The target was a DUF370 domain-containing protein from Bacillaceae.

Target sequence: MFIHIGENVIIQSDDVVAILDRQLVKSSSIVSEFLEKQTQPIVELTKIEYKSVVVTVDHIYFSPLSSSTLKKRAQLILDLESVLEEEVM

Starting minibinder sequence: MSLIDAIVEVARRARREGESVVIYFPELDVFISARPIGSKIVAFVQALDGDMPPYVVNIYRDSRGRLRARIRAYRDLRYQGVEDVLID

Predicted structure:
């Protein structure tokens, strides 16, 4: 299922590796080292202030949407799909 | 174009394709994504700065063989509101 992450960019939820809060990116050496090891191209979705880093299999996005907003969107997709799959069963 | 018409269009494409589909609607300024799950289609309306309201769509034929869509908003772990529209 698709998630809109800012600008005109939409990604597949299944491709998401991590959704990282800006504060953790700035303060955590573990998070910073994780990002430094990634080799996929970086895409900046905002020129001013990013709020989250979305790591996918294909790209690393610096998104203007908060990590809590993006996590809520991803969780909503999972929850509703699970409810409907259970009802079909 | 209404929001309901847009949801139905994306849901029909997802059902026909048998996979997730996403379409941008400029006049509504939303992305609508949909995925078939069993006989139903789940759809999400995604505005740039808003919530991502989910809809469950059932495409069926009425007793006269006409193609219809039943669209239900899903919120707070329950269905809220129902629209039923003729597609043919």
């Amino acid at each position: 299922m698709f998630i809109h992450i800012g600008e005109n960019v939409i990604i597949q939820s299944d491709d998401v590796v991590a959704i990282l809060d800006r504060q953790l990116v700035k303060s955590s050496s573990i998070v910073s080292e994780f990002l430094e090891k990634q080799t996929q191209p970086i895409v900046e979705l905002t020129k001013i202030e990013y709020k989250s880093v979305v790591v996918t299999v294909d790209h690393i996005y610096f998104s203007p949407l908060s990590s809590s907003t993006l996590k809520k969107r991803a969780q909503l997709i999972l929850d509703l799909e699970s409810v409907l799959e259970e009802e079909v069963m | 174009m209404s929001l309901i018409d847009a949801i139905v269009e994306v849901a029909r494409r997802a059902r026909r394709e048998g996979e997730s589909v996403v379409i941008y609607f400029p006049e509504l300024d939303v992305f609508i994504s949909a995925r078939p799950i069993g006989s139903k289609i789940v759809a999400f309306v995604q505005a740039l700065d808003g919530d991502m309201p989910p809809y469950v769509v059932n495409i069926y034929r009425d007793s006269r063989g006409r193609l219809r869509a039943r669209i239900r908003a899903y919120r707070d772990l329950r269905y809220q509101g129902v629209e039923d529209v003729l597609i043919d």

Every structure and binding outcome here came from prediction, and none was measured.

## Mutant 1: F31R

The F31R mutant's affinity was estimated to be far lower than that of the starting design, which served as the template. The binder's Phe31, on its second strand, had rested against target His4, Asn8 and Ile10. With arginine there, no reliable complex emerged. A flexible, charged side chain was probably a poor replacement for a flat ring beside the nonpolar Ile10.

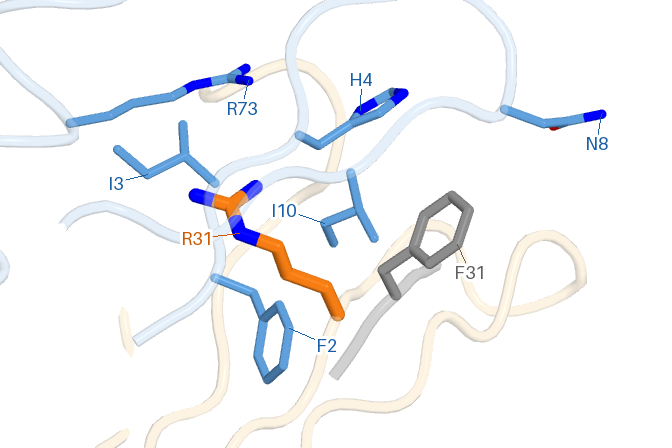
F31R is laid onto the template's pose, with the old side chain gray, the new one orange, and target residues including His4, Asn8 and Ile10 blue. These views use one predicted model apiece and draw its polar contacts as dashes; a bond that most other predictions lack is treated as absent in the text.

## Mutant 2: Q46S

Introducing Q46S into the binder lowered its predicted affinity. From the third strand, Gln46 had hydrogen-bonded to the backbone of target Phe2 and His4 while touching Ile3 and His4. The mutant could not be placed with confidence. Serine can form hydrogen bonds too, but it presumably lacked the reach of glutamine, whose amide can donate and accept at once.

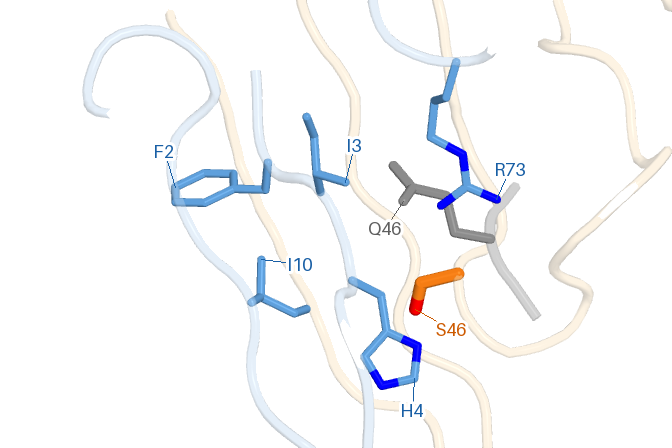
Q46S is shown with target Phe2, Ile3 and His4.

## Mutant 3: S33W

The computed effect of S33W on binding was strongly unfavorable. The binder's small Ser33, on the second strand, had sat directly against target Phe2. The mutant had no dependable pose to inspect, but the likely trouble was a bulky indole where the two proteins already lay close together.

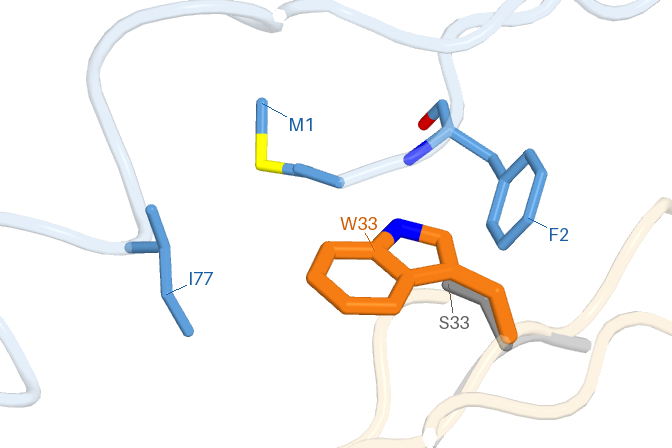
S33W appears beside target Met1, Phe2 and Ile77.

## Mutant 4: I41V+G50Y

I41V+G50Y was expected to reduce binding. The binder's Ile41, on the third strand, had made no consistent target contact, whereas its loop residue Gly50 had offered a backbone hydrogen bond to target Arg73. The new arrangement was uncertain. Tyrosine may have disturbed a loop shape that glycine allowed, although the valine could also have altered the binder's own packing.

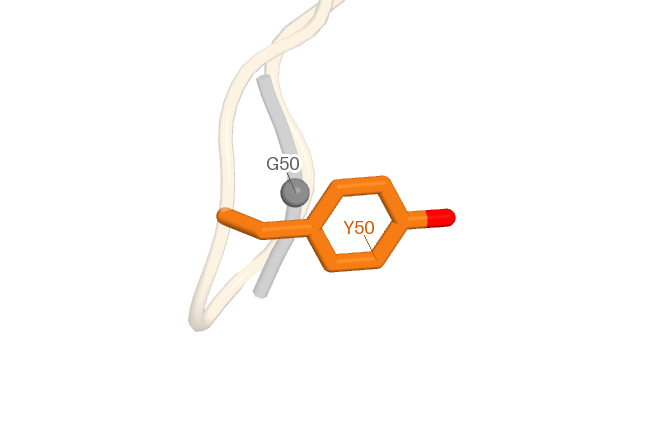
G50Y is shown with no target residue near enough to draw.

## Mutant 5: I37K+M52Y

Modelled affinity after I37K+M52Y stood below the template's. Both binder positions had faced helical parts of the target: Ile37, on the second strand, met Glu81, Leu84 and Glu85, and Met52, in a loop, met Arg73 and Ile77. Lysine might seem suited to those glutamates, yet no convincing complex formed. Lost nonpolar packing at either position could have been responsible.

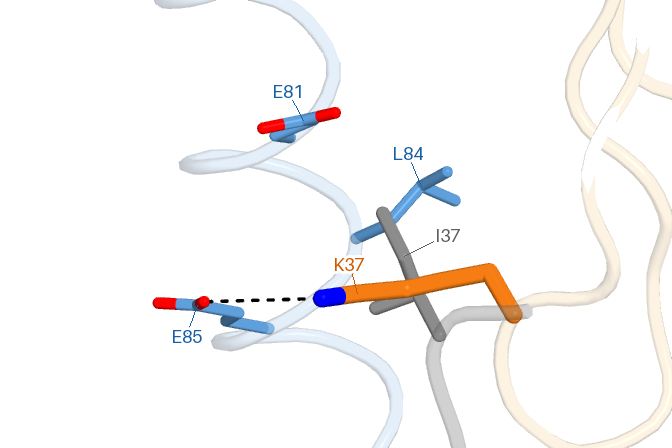
I37K is shown with target Glu81, Leu84 and Glu85.

## Mutant 6: Q46M+M52R

For Q46M+M52R, the prediction was weakened binding, and the mutant's placement was unresolved. Methionine could not reproduce the hydrogen bonds from binder Gln46 to the backbone of target Phe2 and His4. Meanwhile, arginine put a positive charge where binder Met52 had touched target Arg73 and Ile77. Either change was a plausible cause.

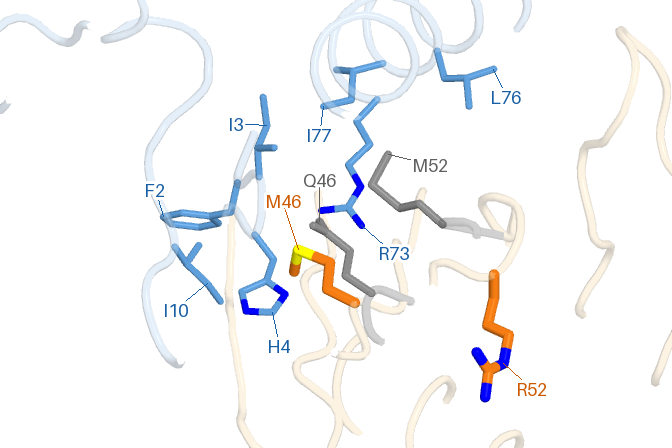
Q46M+M52R appears with target Phe2, His4, Arg73 and Ile77.

## Mutant 7: I37V

The I37V mutant's affinity was estimated to be lower than the template's. Valine kept the branched, nonpolar character of binder Ile37 but was one carbon smaller. That carbon may have helped it reach across target Glu81, Leu84 and Glu85, though the modelled complex was too uncertain to show which contact suffered.

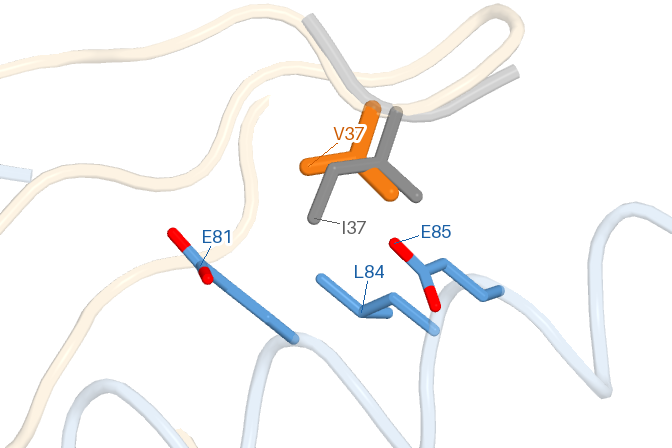
I37V is shown beside target Glu81, Leu84 and Glu85.

## Mutant 8: K40Q+V42R

Introducing K40Q+V42R sharply lowered predicted affinity and left no trustworthy pose. On the binder's third strand, Lys40 had formed a salt bridge with target Glu87, and Val42 had nestled against target Leu80 and Leu84. The pair removed a charge from a complementary site and added a bulky, charged group at a greasy one. Both could have contributed.

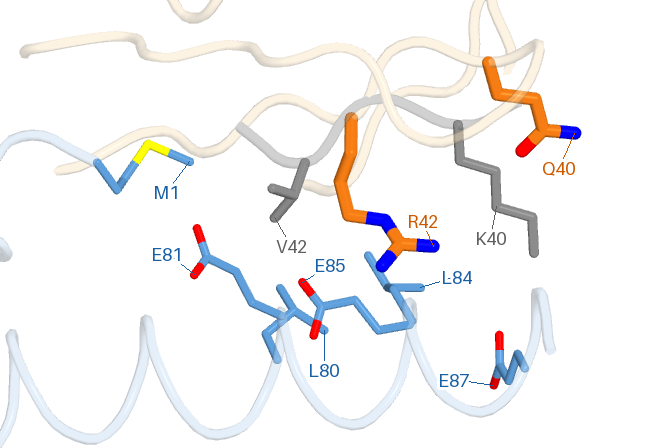
K40Q+V42R is laid onto the template's pose near target Leu80, Leu84 and Glu87.

## Mutant 9: A47Q

The computed effect of A47Q was unfavorable. Ala47, in a binder loop, had only grazed target His4 and Arg73, and the mutant gave no clear binding geometry. Those faint contacts did not explain the loss.

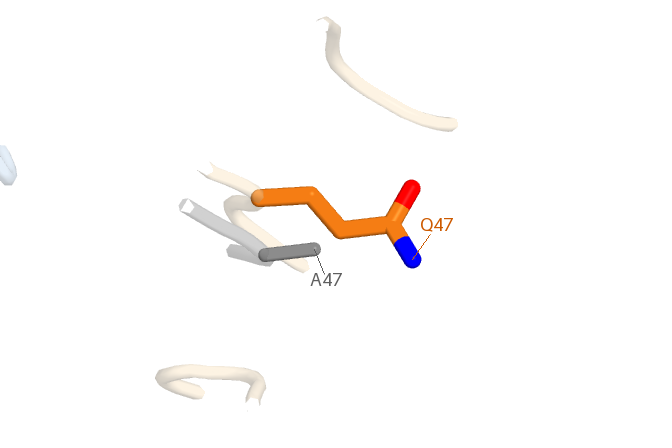
A47Q is shown without target residues, none being close enough to draw.

## Mutant 10: K40D+A47K

K40D+A47K was expected to lower binding. Aspartate reversed the charge of binder Lys40, the partner of target Glu87, while lysine at binder position 47 added a positive charge near target Arg73. Like charges may have repelled at either site, but there was no reliable structure to confirm it.

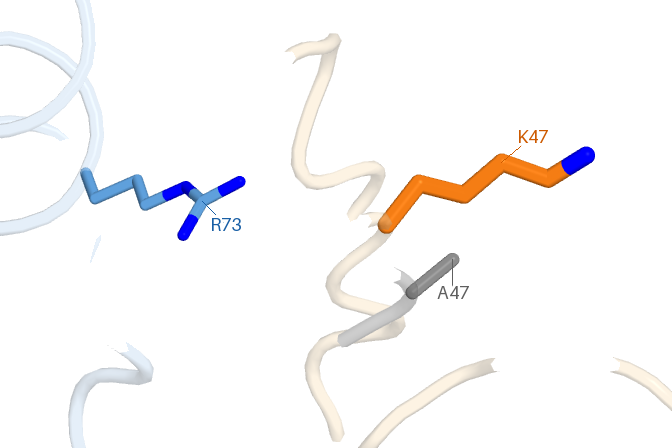
A47K appears with target Arg73.

## Mutant 11: L48I+V56I

Predicted affinity after L48I+V56I fell below the template's. The binder's loop residue Leu48 had leaned on target His4, and its fourth-strand Val56 on target Leu84. Both substitutions preserved nonpolar character, yet the complex became uncertain. That suggested a problem of shape, from either the shifted branch at 48 or the added bulk at 56.

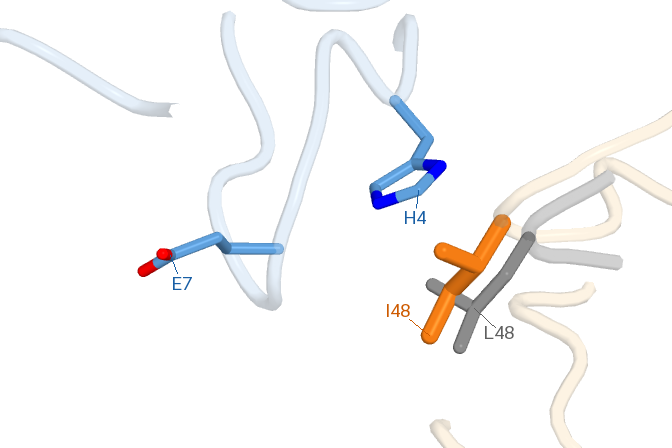
L48I is shown with target His4 and Glu7.

## Mutant 12: I37A

For I37A, the prediction was greatly weakened binding, with no well-defined complex. Alanine removed most of the binder side chain that had spanned target Glu81, Leu84 and Glu85. Since valine had cost less on this same template, the penalty seemed to grow as the packing surface shrank.

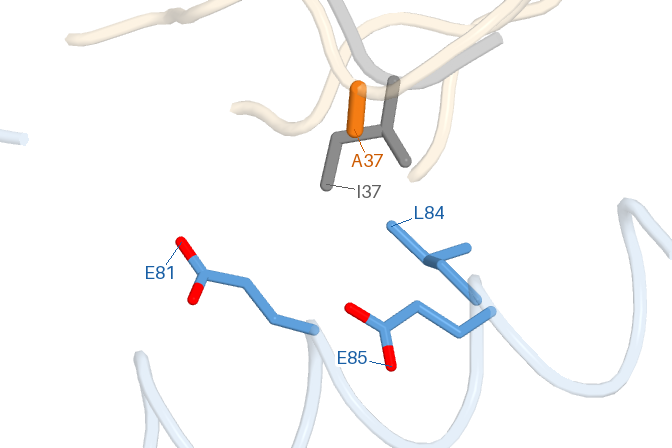
I37A appears beside target Glu81, Leu84 and Glu85.

## Mutant 13: R35H

The R35H mutant was estimated to bind more weakly than the template. Arg35, on the binder's second strand, had lain against target Met1 and formed a salt bridge with target Glu81. The new contacts could not be established, but histidine, shorter and mostly uncharged at neutral pH, was unlikely to maintain that bridge.

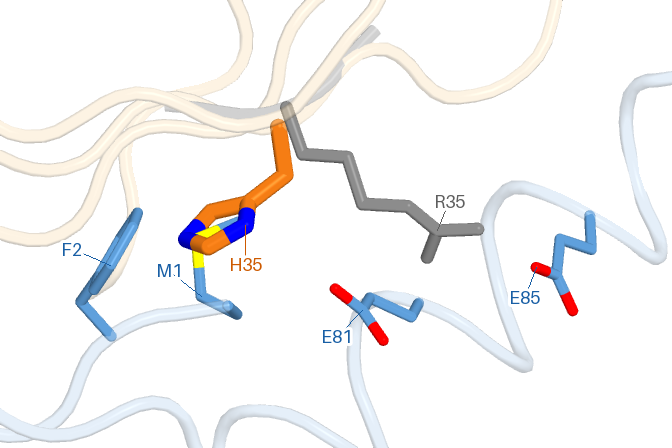
R35H is laid onto the template's pose near target Met1, Glu81 and Glu85.

## Mutant 14: V22F

Introducing V22F greatly lowered modelled affinity. Val22, on the binder's first strand, had fitted against target Phe2 and Ile10. Phenylalanine matched those neighbors in hydrophobicity, but no credible pose resulted, probably because the site had too little room for a ring.

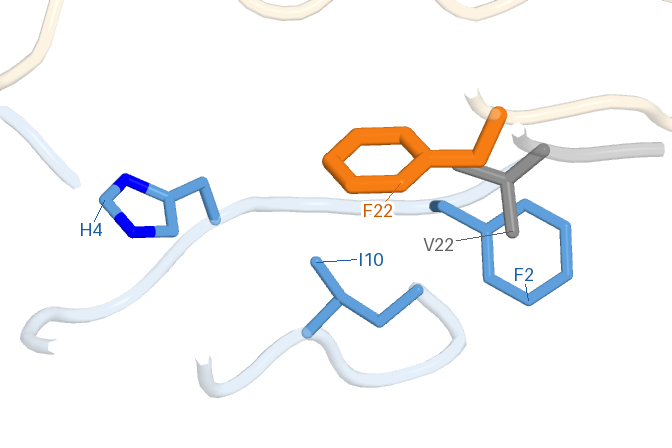
V22F is shown with target Phe2, His4 and Ile10.

## Mutant 15: F44Y+L48E

The computed effect of F44Y+L48E was strongly favorable, and this mutant became the template. Phe44, on the binder's third strand, had contacted target Met1, Leu76, Ile77 and Leu80. Tyrosine kept Met1 and Ile77, and both touched and hydrogen-bonded to target Glu81, apparently suiting a spot where nonpolar surface bordered an acid.

In the binder's loop, Glu48 retained leucine's contact with target His4, reached Leu65 and hydrogen-bonded to the backbone of Glu7. Elsewhere, binder Val42 gained contact with target Glu81, while binder Val56 lost target Leu84. The added hydrogen bonds may have driven the gain, but neither substitution was tested alone.

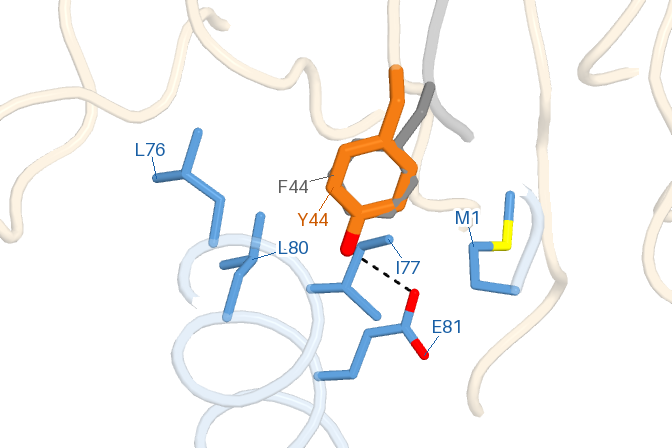
F44Y appears with target Met1, Leu76, Ile77, Leu80 and Glu81.

## Mutant 16: I37V

Predicted affinity after I37V, now made alongside Tyr44 and Glu48, stood far below that of the new template. The binder's Val37 still touched target Leu84 and Glu85 but no longer reached Glu81. This supported the idea that isoleucine's full length mattered, and Ile37 stayed.

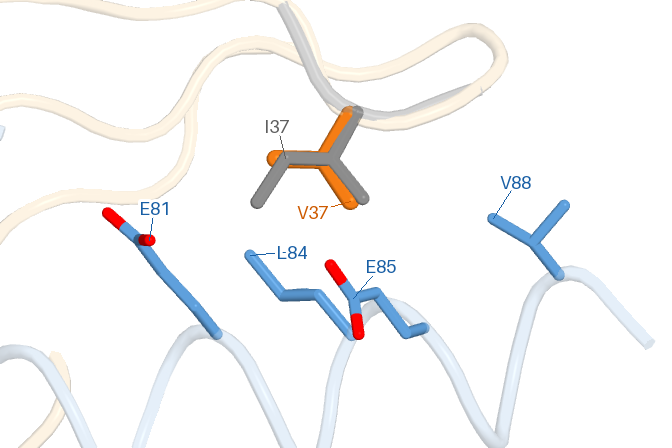
I37V is shown with target Glu81, Leu84, Glu85 and Val88.

## Mutant 17: V22A

For V22A, the prediction was improved binding, and the substitution joined the template. The binder's Ala22 kept contact with target Phe2 and gave up Ile10, while binder Ser33 gained a hydrogen bond to the backbone of Phe2. A smaller side chain may have let the target strand settle closer, which would also fit the large loss with phenylalanine here.

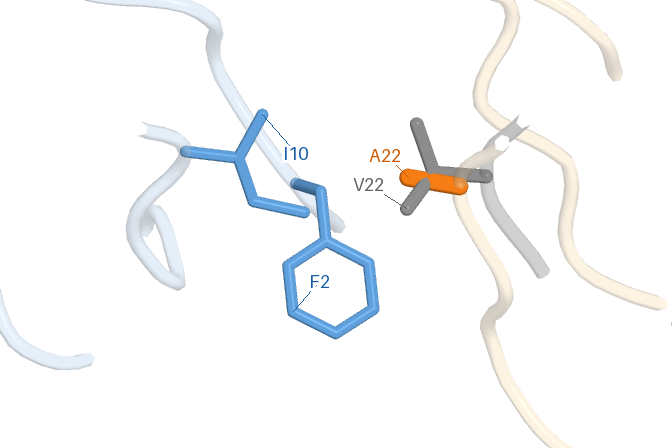
V22A appears beside target Phe2 and Ile10.

## Mutant 18: S39D

S39D was expected to leave binding about the same. Neither serine nor aspartate at this binder loop position made lasting contact with the target, so the added charge apparently had little to act on. The substitution was not carried forward.

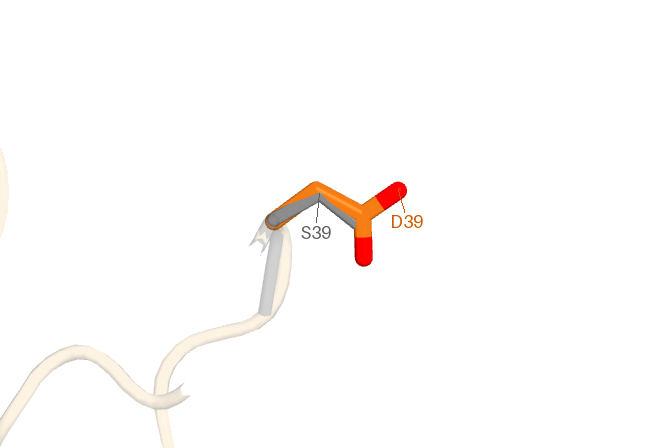
S39D is shown with no target residue within drawing distance.

## Mutant 19: F31L

The F31L mutant's affinity was estimated to be far lower than the template's, so Phe31 stayed. The binder's Leu31 still met target His4 and Ile10 but lost Asn8. Binder Ser33 also lost its hydrogen bond to target Phe2, and binder Tyr44 lost contacts with target Leu76 and Leu80 that it made in the current template.

New contacts, from binder Gln46 to target Arg73 and from binder Glu48 to target Gly6 and the Glu7 backbone, evidently did not compensate. Taken with F31R, this suggested that the aromatic ring helped seat the wider interface.

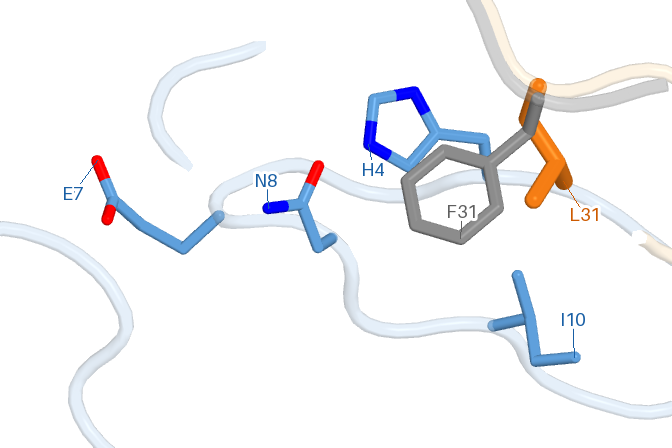
F31L is shown with target His4, Glu7, Asn8 and Ile10.

## The resulting design

The best design was mutant 17, carrying V22A+F44Y+L48E, and it was predicted to bind far better than the start, with a confidently modelled interface.

Its sequence was: MSLIDAIVEVARRARREGESVAIYFPELDVFISARPIGSKIVAYVQAEDGDMPPYVVNIYRDSRGRLRARIRAYRDLRYQGVEDVLID

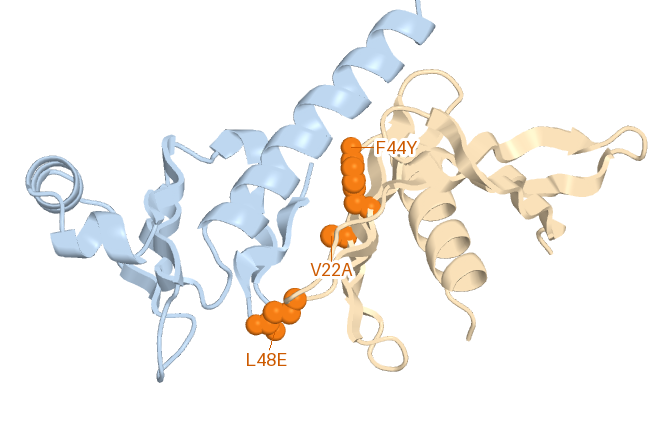
The whole complex shows the target in pale blue, the binder in pale orange, and the side chains of V22A+F44Y+L48E as orange spheres.

## What the target wanted

Along the target's strand residues Phe2, His4 and Ile10, the predictions favored a close fit: an aromatic Phe31 on the binder, small residues at 22 and 33, and Gln46 to hydrogen-bond with the target backbone.

Against the target's helical surface, they favored nonpolar packing from binder Ile37, and the best design also kept Val42 and Met52 there. Beside these, binder Arg35 paired with target Glu81 and Glu85, and binder Lys40 with target Glu87. The binder's Tyr44 and Glu48 were favored as a pair. In the final model, Tyr44 combined packing with a hydrogen bond to target Glu81, while Glu48, whose contacts varied between models, touched target Leu65 and hydrogen-bonded through its backbone to target Arg73.

The predictions argued against bulk at binder positions 22 and 33, shortening Ile37 or Gln46, losing the ring of Phe31, and placing histidine at 35 or glutamine at 47. Removing the positive charge at 40 or adding one at 42 or 52 also looked unfavorable, although that evidence came only from paired substitutions.